# Editing a minibinder against a Listeria FeS cluster biogenesis protein

The target is an FeS cluster biogenesis domain-containing protein from Listeria.

Target sequence: MYIRFTESAKNRLQALRSNLAGQLHLYYDTEGCSCENSGIFTLRLVEAKTAEDNEIDSNIGPVLIKRWTEIFLEEALIIDYDDTAKTMILKSDGQYYNRNLLLVTDKDEVISCPIS

Starting binder sequence: QSEEELMERLFDRVLQYLRDNGLEKISAEEVRREVERLVRALFGYEGMSDEEKFDPIFHYLINYFRNRQ

Predicted structure:
Amino acid sequence: MYIRFTESAKNRLQALRSNLAGQLHLYYDTEGCSCENSGIFTLRLVEAKTAEDNEIDSNIGPVLIKRWTEIFLEEALIIDYDDTAKTMILKSDGQYYNRNLLLVTDKDEVISCPIS
Amino acid sequence: QSEEELMERLFDRVLQYLRDNGLEKISAEEVRREVERLVRALFGYEGMSDEEKFDPIFHYLINYFRNRQ
């Protein structure tokens, strides 16, 4: 499994996290971030890898994932940025997994979206 | 068998969701194919009960079908 961050996505991610510490985790959210958006992937900053985590290779280094949630993802993933909508996107060649990919801190604080 | 029961429950619930939410163009055959694929994949992760497997797959599939527009 591999994630390609586009240049615009890399720039947006750097701007959002600025100097925040942590390792990127592609997190499958089953409880939702308040809305009806349960069962979607988000990006999180986490303190450390756990025994249940695997690493996904990417062009910006490893991204953590909880091992069992890999079943939902294709082998080749793209994280892109829509500059018009001001949103990050998680997709593959064949599907969109999340058109509003949020960055969330380890304390569940949304960095890129104040409401959803 | 619990795998087959999980497939049937997921198939019925996803179809019901699609019908209730105006996504009737998605065929029952496609729903069955996706349910079977995911249930078989998660079956290999033996550490989960049938109850624990239902919600993650259900929510993924309704989002998958909604996001295809």

Every structure and outcome here is computed, and none has been confirmed by experiment.

## Ile57→Lys

The takeaway for Ile57→Lys is that predicted binding deteriorates sharply. In the starting design, Ile57 on helix 3 rests against the target's Phe72; with lysine there, the binder cannot be placed with confidence. A charge beside that aromatic ring is probably costly, though there is no reliable structure to inspect. The starting design remains the incumbent, our best so far.

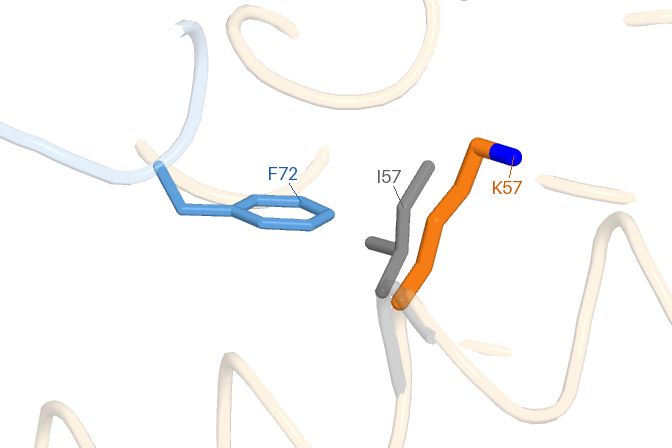
Ile57→Lys beside target Phe72, with the old side chain in gray, the new one in orange and the target in blue. Only one of the repeated predictions is pictured each time, with dashes for its possible hydrogen bonds; a bond that most other predictions lack is treated as absent in the text.

## Tyr60→Phe and Arg68→Asn

Tyr60→Phe with Arg68→Asn, both on helix 3, is predicted to be strongly affinity-enhancing. Removing the hydroxyl at 60 costs hydrogen bonds to target Gln95 and the Phe72 backbone, but the ring still meets Phe72 and Tyr97 and now lies against Tyr28 too. Arg68 has no stable partner, whereas Asn68 touches target Gln95 and Tyr96 and hydrogen-bonds to the latter's backbone.

Elsewhere, binder Tyr64 and Asn67 gain hydrogen bonds, while Ile57 eases off target Phe72. Neither edit can claim the gain alone, and both enter the incumbent.

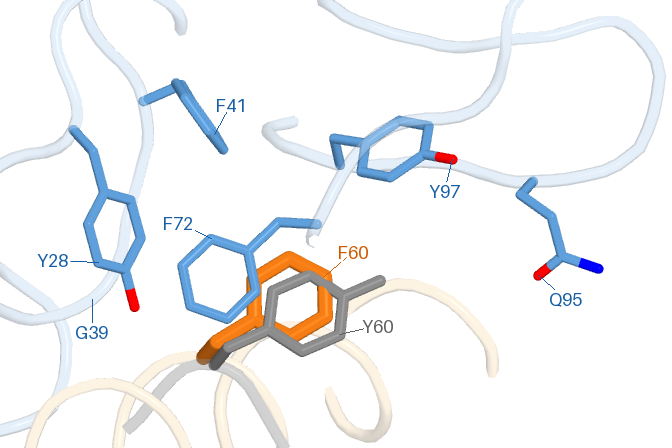
Tyr60→Phe among target residues including Tyr28, Phe72, Gln95 and Tyr97.

## Tyr45→Phe and Arg66→Tyr

For Tyr45→Phe with Arg66→Tyr, the model gives impaired binding. Either ring at loop position 45 leans on target Trp68, and neither residue at 66, on helix 3, engages the target steadily. The contacts don't explain the loss, and the incumbent stays.

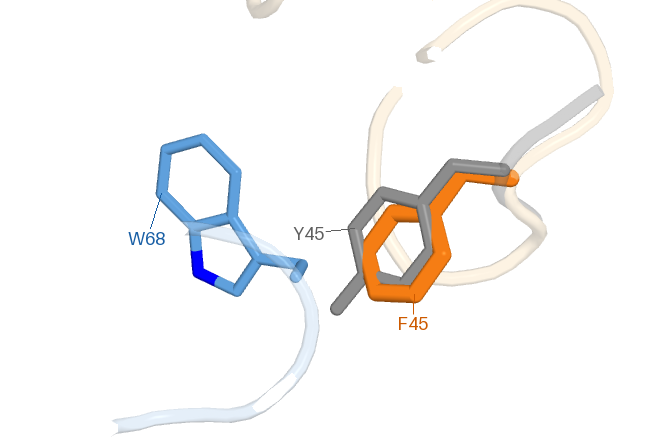
Tyr45→Phe next to target Trp68.

## His59→Gly

With His59→Gly, the binder is expected to bind less strongly. The histidine sits against target Ser38, while glycine only grazes Tyr28, Ser38 and Gly39. Lost packing may be responsible, and glycine's flexibility could also loosen helix 3. The incumbent keeps histidine.

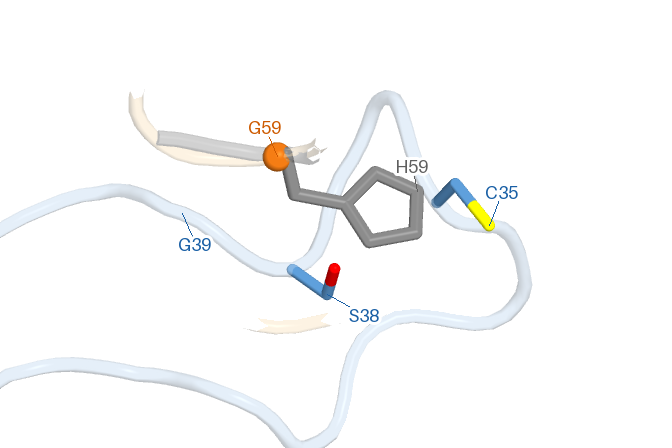
His59→Gly near target Cys35, Ser38 and Gly39.

## Ala41→Gln and Asn63→Asp

The upshot of Ala41→Gln with Asn63→Asp is a steep fall in predicted binding. Position 41, on helix 2, still touches target Ile71. At 63, the hydrogen bond moves from the backbone of target Ser38 to that of Ile40, and binder Leu42 and Phe60 lose contact with target Trp68 and Tyr28, respectively. Aspartate lacks asparagine's side-chain donor, which could explain the rearrangement, but the bulkier glutamine may contribute. Neither is kept.

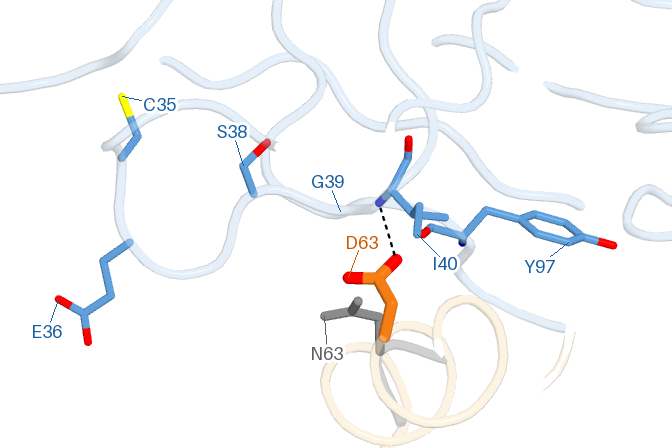
Asn63→Asp with target Ser38, Gly39, Ile40 and their neighbours.

## Ile57→Leu and Arg66→Lys

Ile57→Leu with Arg66→Lys reads as affinity-neutral in the prediction. Leucine settles against target Phe72, which the incumbent's isoleucine only brushes, and position 66 still has no regular partner. Restoring that hydrophobic contact brings no evident net benefit, so the incumbent stands.

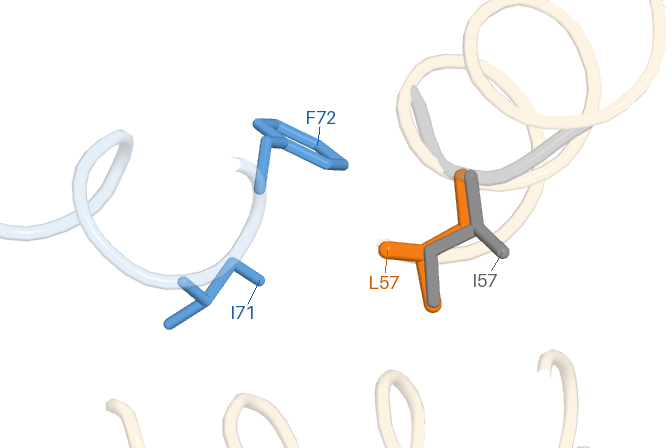
Ile57→Leu beside target Ile71 and Phe72.

## Pro56→Ala

The model returns improved binding for Pro56→Ala. Both residues touch target Trp68 and hydrogen-bond through their backbone to Tyr28, so the contacts offer no explanation. Perhaps a small residue without proline's ring lets helix 3 seat more comfortably. This mutant becomes the incumbent.

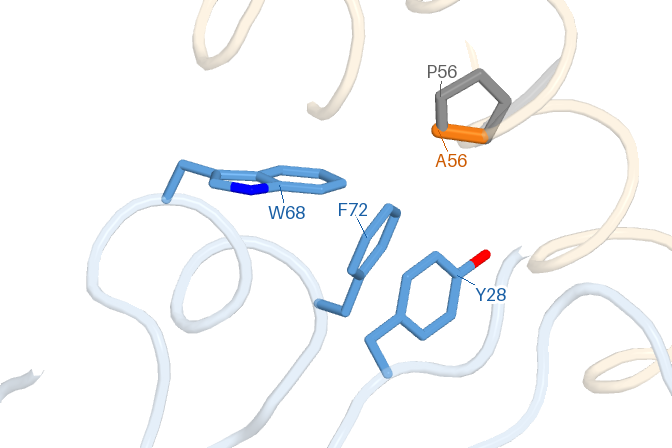
Pro56→Ala with target Tyr28, Trp68 and Phe72.

## Asp50→Ser and Asn68→Gln

Given Asp50→Ser and Asn68→Gln, the binder is predicted to bind about as strongly as before. Position 50, early in helix 3, makes no lasting target contact either way. The longer amide at 68 preserves the hydrogen bond to the target's Tyr96 backbone but gives up packing on Gln95 and Tyr96. Binder Asn67 gains a bond to the backbone of target Arg99, possibly compensating. The incumbent is unchanged.

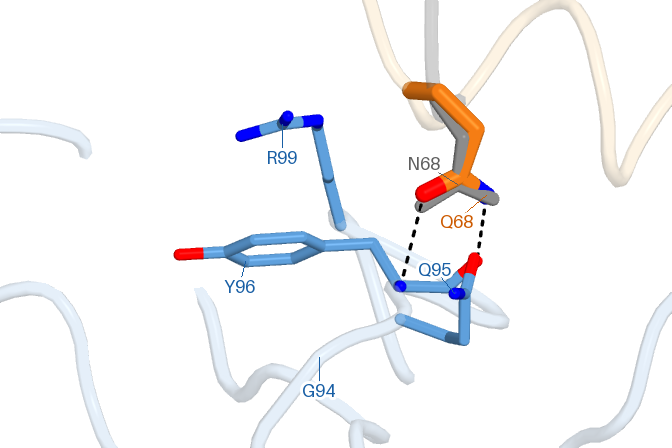
Asn68→Gln near target Gly94, Gln95, Tyr96 and Arg99.

## Leu38→Ala and Phe60→Tyr

The verdict on Leu38→Ala with Phe60→Tyr is that computed binding deteriorates badly. From helix 2, Leu38 covers target Ile71 and Phe72, and alanine holds neither. Tyrosine at 60 retains target Phe72 but stops packing against Tyr28 and Tyr97. Both edits thin the hydrophobic interface, a likely cause of the loss, and both are discarded.

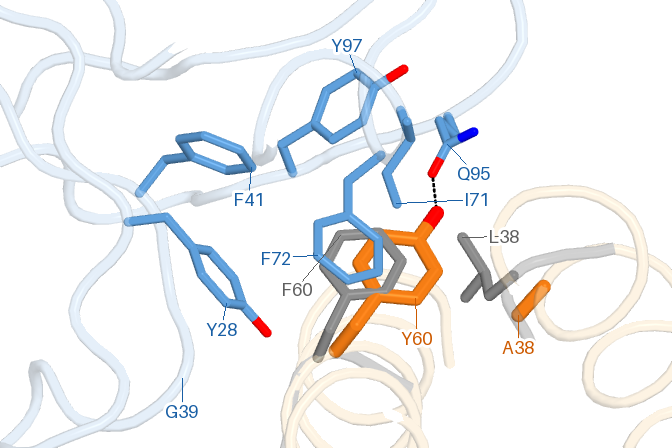
Phe60→Tyr and Leu38→Ala with target residues including Tyr28, Ile71, Phe72 and Tyr97.

## Ala41→Met and Tyr45→Val

Ala41→Met with Tyr45→Val is modelled as strongly affinity-reducing. Methionine meets target Ile71 just as alanine does, but valine scarcely reaches Trp68, the tyrosine ring's partner. Losing that aromatic contact is a plausible cause, though crowding at 41 cannot be excluded. The mutant is set aside.

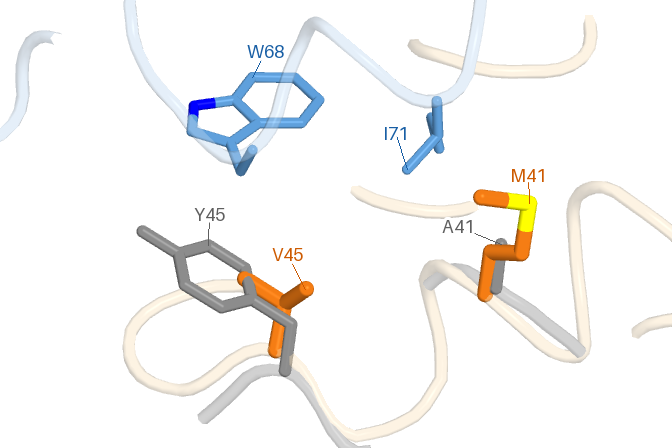
Ala41→Met and Tyr45→Val beside target Trp68 and Ile71.

## Leu38→Ile and Ala56→Val

For Leu38→Ile with Ala56→Val, the calculation shows impaired binding. Isoleucine keeps target Phe72 but lets go of Ile71. Valine preserves alanine's contacts, yet binder Leu42 and His59 come away from target Trp68 and Ser38, respectively. Both new side chains branch close to the backbone, which may fit these helical sites poorly. The incumbent holds.

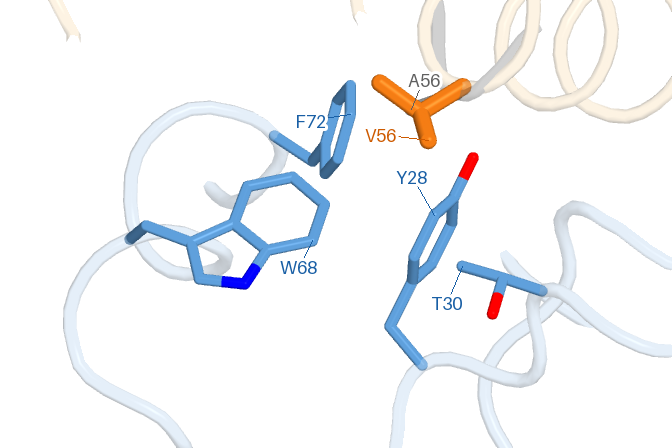
Ala56→Val among target Tyr28, Thr30, Trp68 and Phe72.

## Leu38→Glu and Asn67→His

If the binder takes Leu38→Glu and Asn67→His, it is expected to bind far less strongly. Glutamate hardly engages target Ile71 and Phe72, a nonpolar surface ill suited to a carboxylate, and binder Arg37 loses its hydrogen bond to the Ile71 backbone. On helix 3, histidine spreads across target Ile40, Tyr96, Asn98 and Arg99 but drops asparagine's bond to the Tyr97 backbone. Its broader footprint does not rescue the mutant, which is dropped.

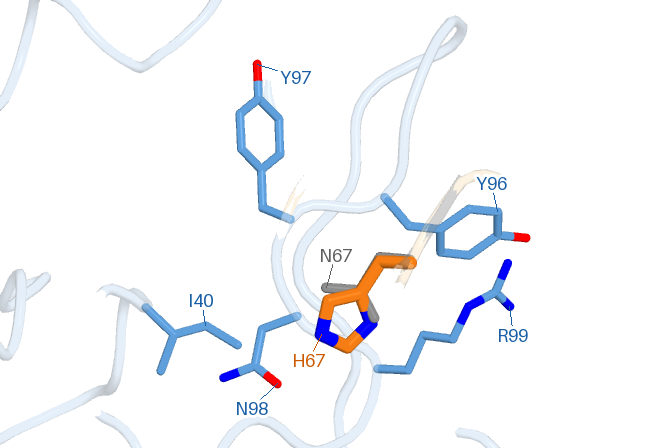
Asn67→His with target Ile40, Tyr96, Tyr97, Asn98 and Arg99.

## Leu38→Glu and Asn63→Met

The takeaway for Leu38→Glu with Asn63→Met is another large decline in predicted binding. Glutamate again only skims target Ile71 and Phe72. Methionine stays against target Ile40 but cannot make asparagine's hydrogen bond to the Ser38 backbone. Suspicion falls on the recurring Glu38, although it is not isolated in either mutant. Neither edit goes forward.

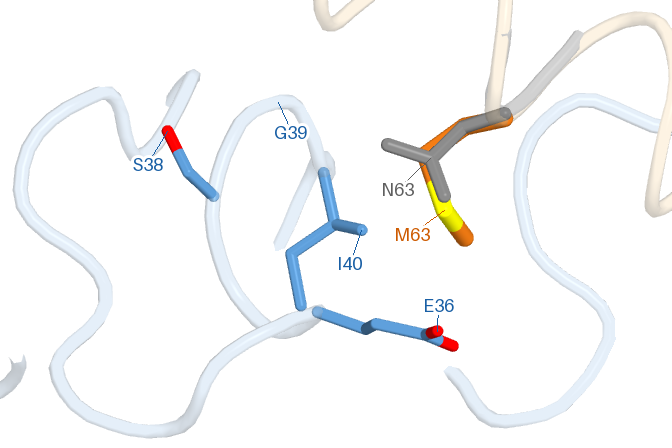
Asn63→Met near target Glu36, Ser38, Gly39 and Ile40.

## Phe60→Leu and Tyr64→Leu

Phe60→Leu with Tyr64→Leu comes out of the model as severely affinity-reducing. Leu60 still meets target Tyr28 and Phe72 but misses Tyr97. One helical turn along, Leu64 keeps target Tyr97 while losing both packing and a hydrogen bond with Gln95. Hydrophobicity alone seems insufficient, and a ring's reach probably matters at one or both sites. The incumbent retains its aromatics.

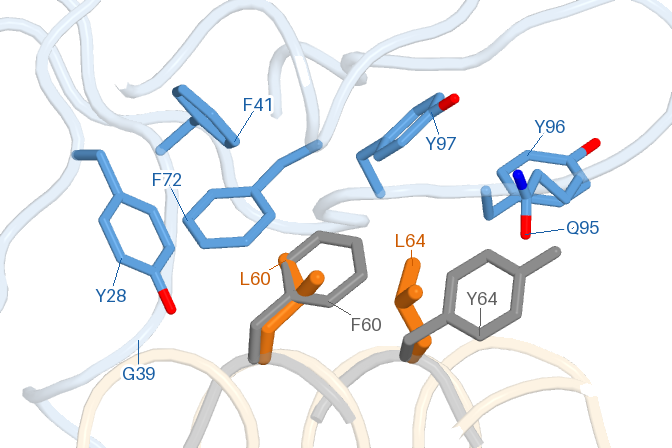
Phe60→Leu and Tyr64→Leu with target residues including Tyr28, Phe72, Gln95 and Tyr97.

## Ala41→Gly and Met48→Ser

The model reports weaker binding for Ala41→Gly with Met48→Ser. Glycine has little contact with target Ile71, and binder Leu42 loses that residue too. In the loop, serine gives up methionine's hold on target Trp68. Stripping nonpolar cover from these residues probably accounts for the decline, and the incumbent stays.

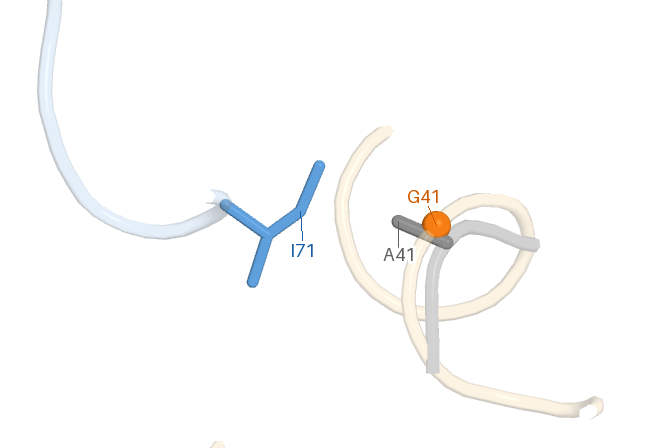
Ala41→Gly beside target Ile71.

## Tyr64→Phe and Asn67→Leu

Carrying Tyr64→Phe and Asn67→Leu, the binder is predicted to bind more strongly. Phenylalanine forgoes the hydrogen bond to target Gln95 but still lies against Gln95 and Tyr97. Leucine trades hydrogen bonds with target Tyr97 and Arg99 for packing across Tyr96, Tyr97 and Arg99, and binder Asn63 adds a bond to the target's Gly39 backbone. Nonpolar contact may be worth more here than polar bonds that compete with water. The two edits join the incumbent together.

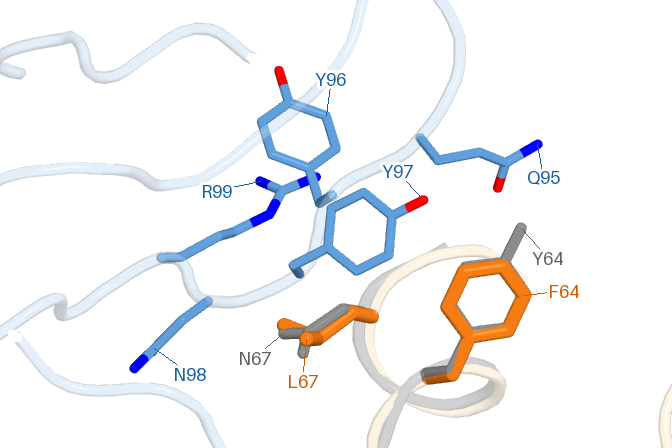
Asn67→Leu and Tyr64→Phe along target residues Gln95 to Arg99.

## Leu42→Phe and Ala56→Ile

The upshot of Leu42→Phe with Ala56→Ile is much poorer predicted binding. On helix 2, Phe42 adds target Phe72 to leucine's partners, Trp68 and Ile71. Ile56 newly reaches target Thr30 and Phe72, but binder Leu38 loses Ile71. The extra bulk may overfill the interface despite the added contacts. Both edits are rejected.

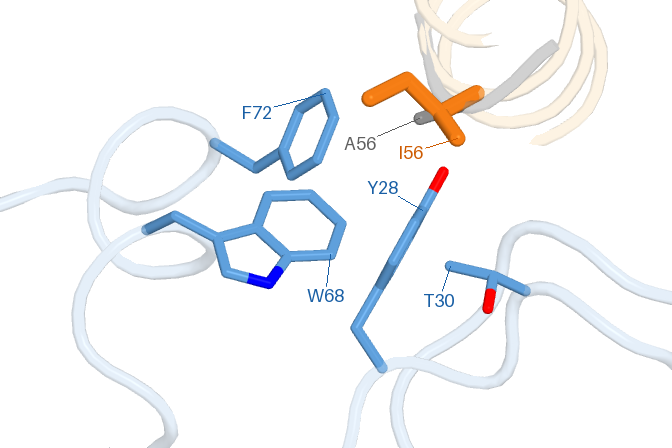
Ala56→Ile among target Tyr28, Thr30, Trp68 and Phe72.

## Tyr45→Phe

On its own, Tyr45→Phe is computed to be affinity-neutral. Either ring rests on target Trp68, so the hydroxyl looks dispensable. That points to Arg66→Tyr as the liability in the earlier pairing, although the surrounding sequence has since changed. The incumbent keeps tyrosine.

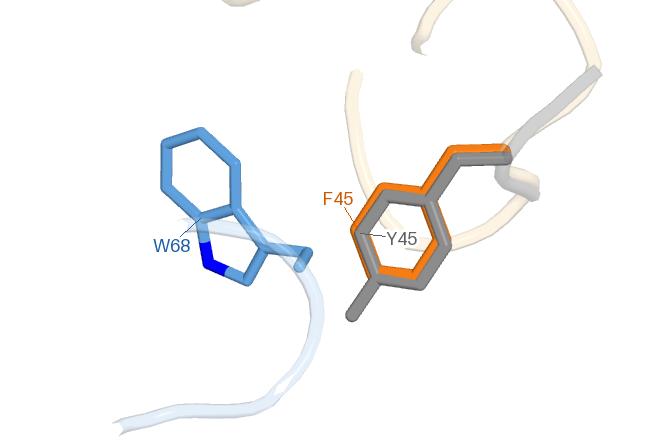
Tyr45→Phe alongside target Trp68.

## Ala56→Ser and His59→Asn

For Ala56→Ser with His59→Asn, the model gives essentially unaltered binding. Serine maintains alanine's contacts with target Tyr28 and Trp68, consistent with a site that suits small residues. Asparagine replaces packing on target Ser38 with a hydrogen bond, apparently a fair exchange. The incumbent remains.

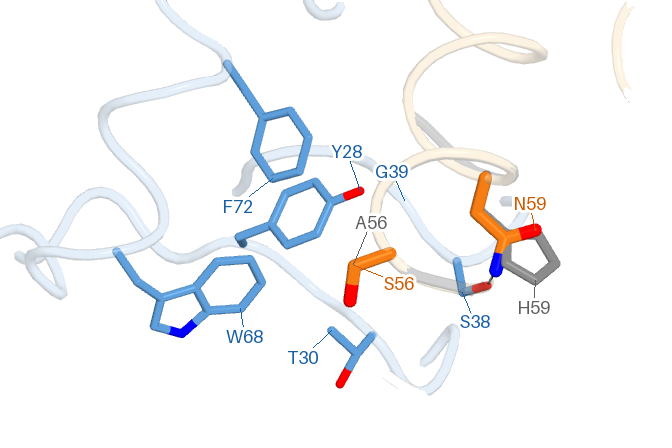
Ala56→Ser and His59→Asn with target residues including Tyr28, Ser38 and Trp68.

## The resulting design and what the target favors

The best design carries Pro56→Ala, Tyr60→Phe, Tyr64→Phe, Asn67→Leu and Arg68→Asn. Its interface is confidently modelled, and its predicted binding is far better than the starting design's.

Final sequence: QSEEELMERLFDRVLQYLRDNGLEKISAEEVRREVERLVRALFGYEGMSDEEKFDAIFHFLINFFRLNQ

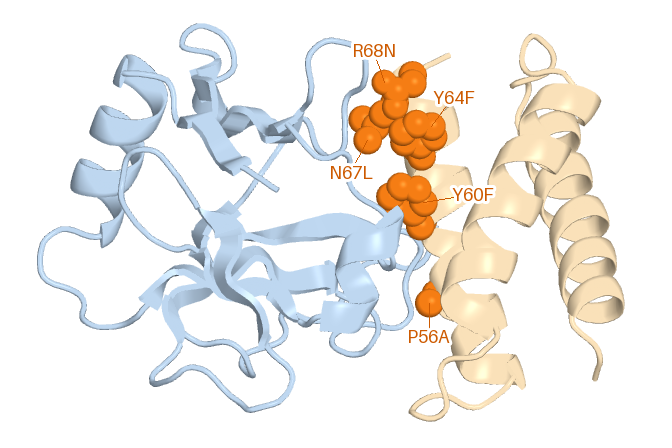
The whole final complex, with the target in pale blue, the binder in pale orange and side chains that differ from the start as orange spheres.

The predictions favor closely fitted nonpolar cover over the target's helical Trp68, Ile71 and Phe72. The binder supplies it through Leu38, Ala41 and Leu42 on helix 2, plus an aromatic ring at 45 and Met48 in the loop, while Arg37 hydrogen-bonds to the target backbone.

On binder helix 3, they favor a small residue at 56, an aliphatic one at 57, and a side chain at 59 that reaches target Ser38. Phenylalanines at 60 and 64 and leucine at 67 converge on target Tyr97, and the backbones of 56 and 60 bond to target Tyr28. Asparagine suits 63 and 68, where it can hydrogen-bond to the backbone of target loops.

The predictions argue against lysine at 57, glycine at 59 and proline at 56. Less certainly, because the edits come in pairs, they also disfavor shortening or charging Leu38, adding bulk at 41, 42 or 56, trimming 41 and 48, replacing the amide at 63, and removing the rings at 45, 60 and 64.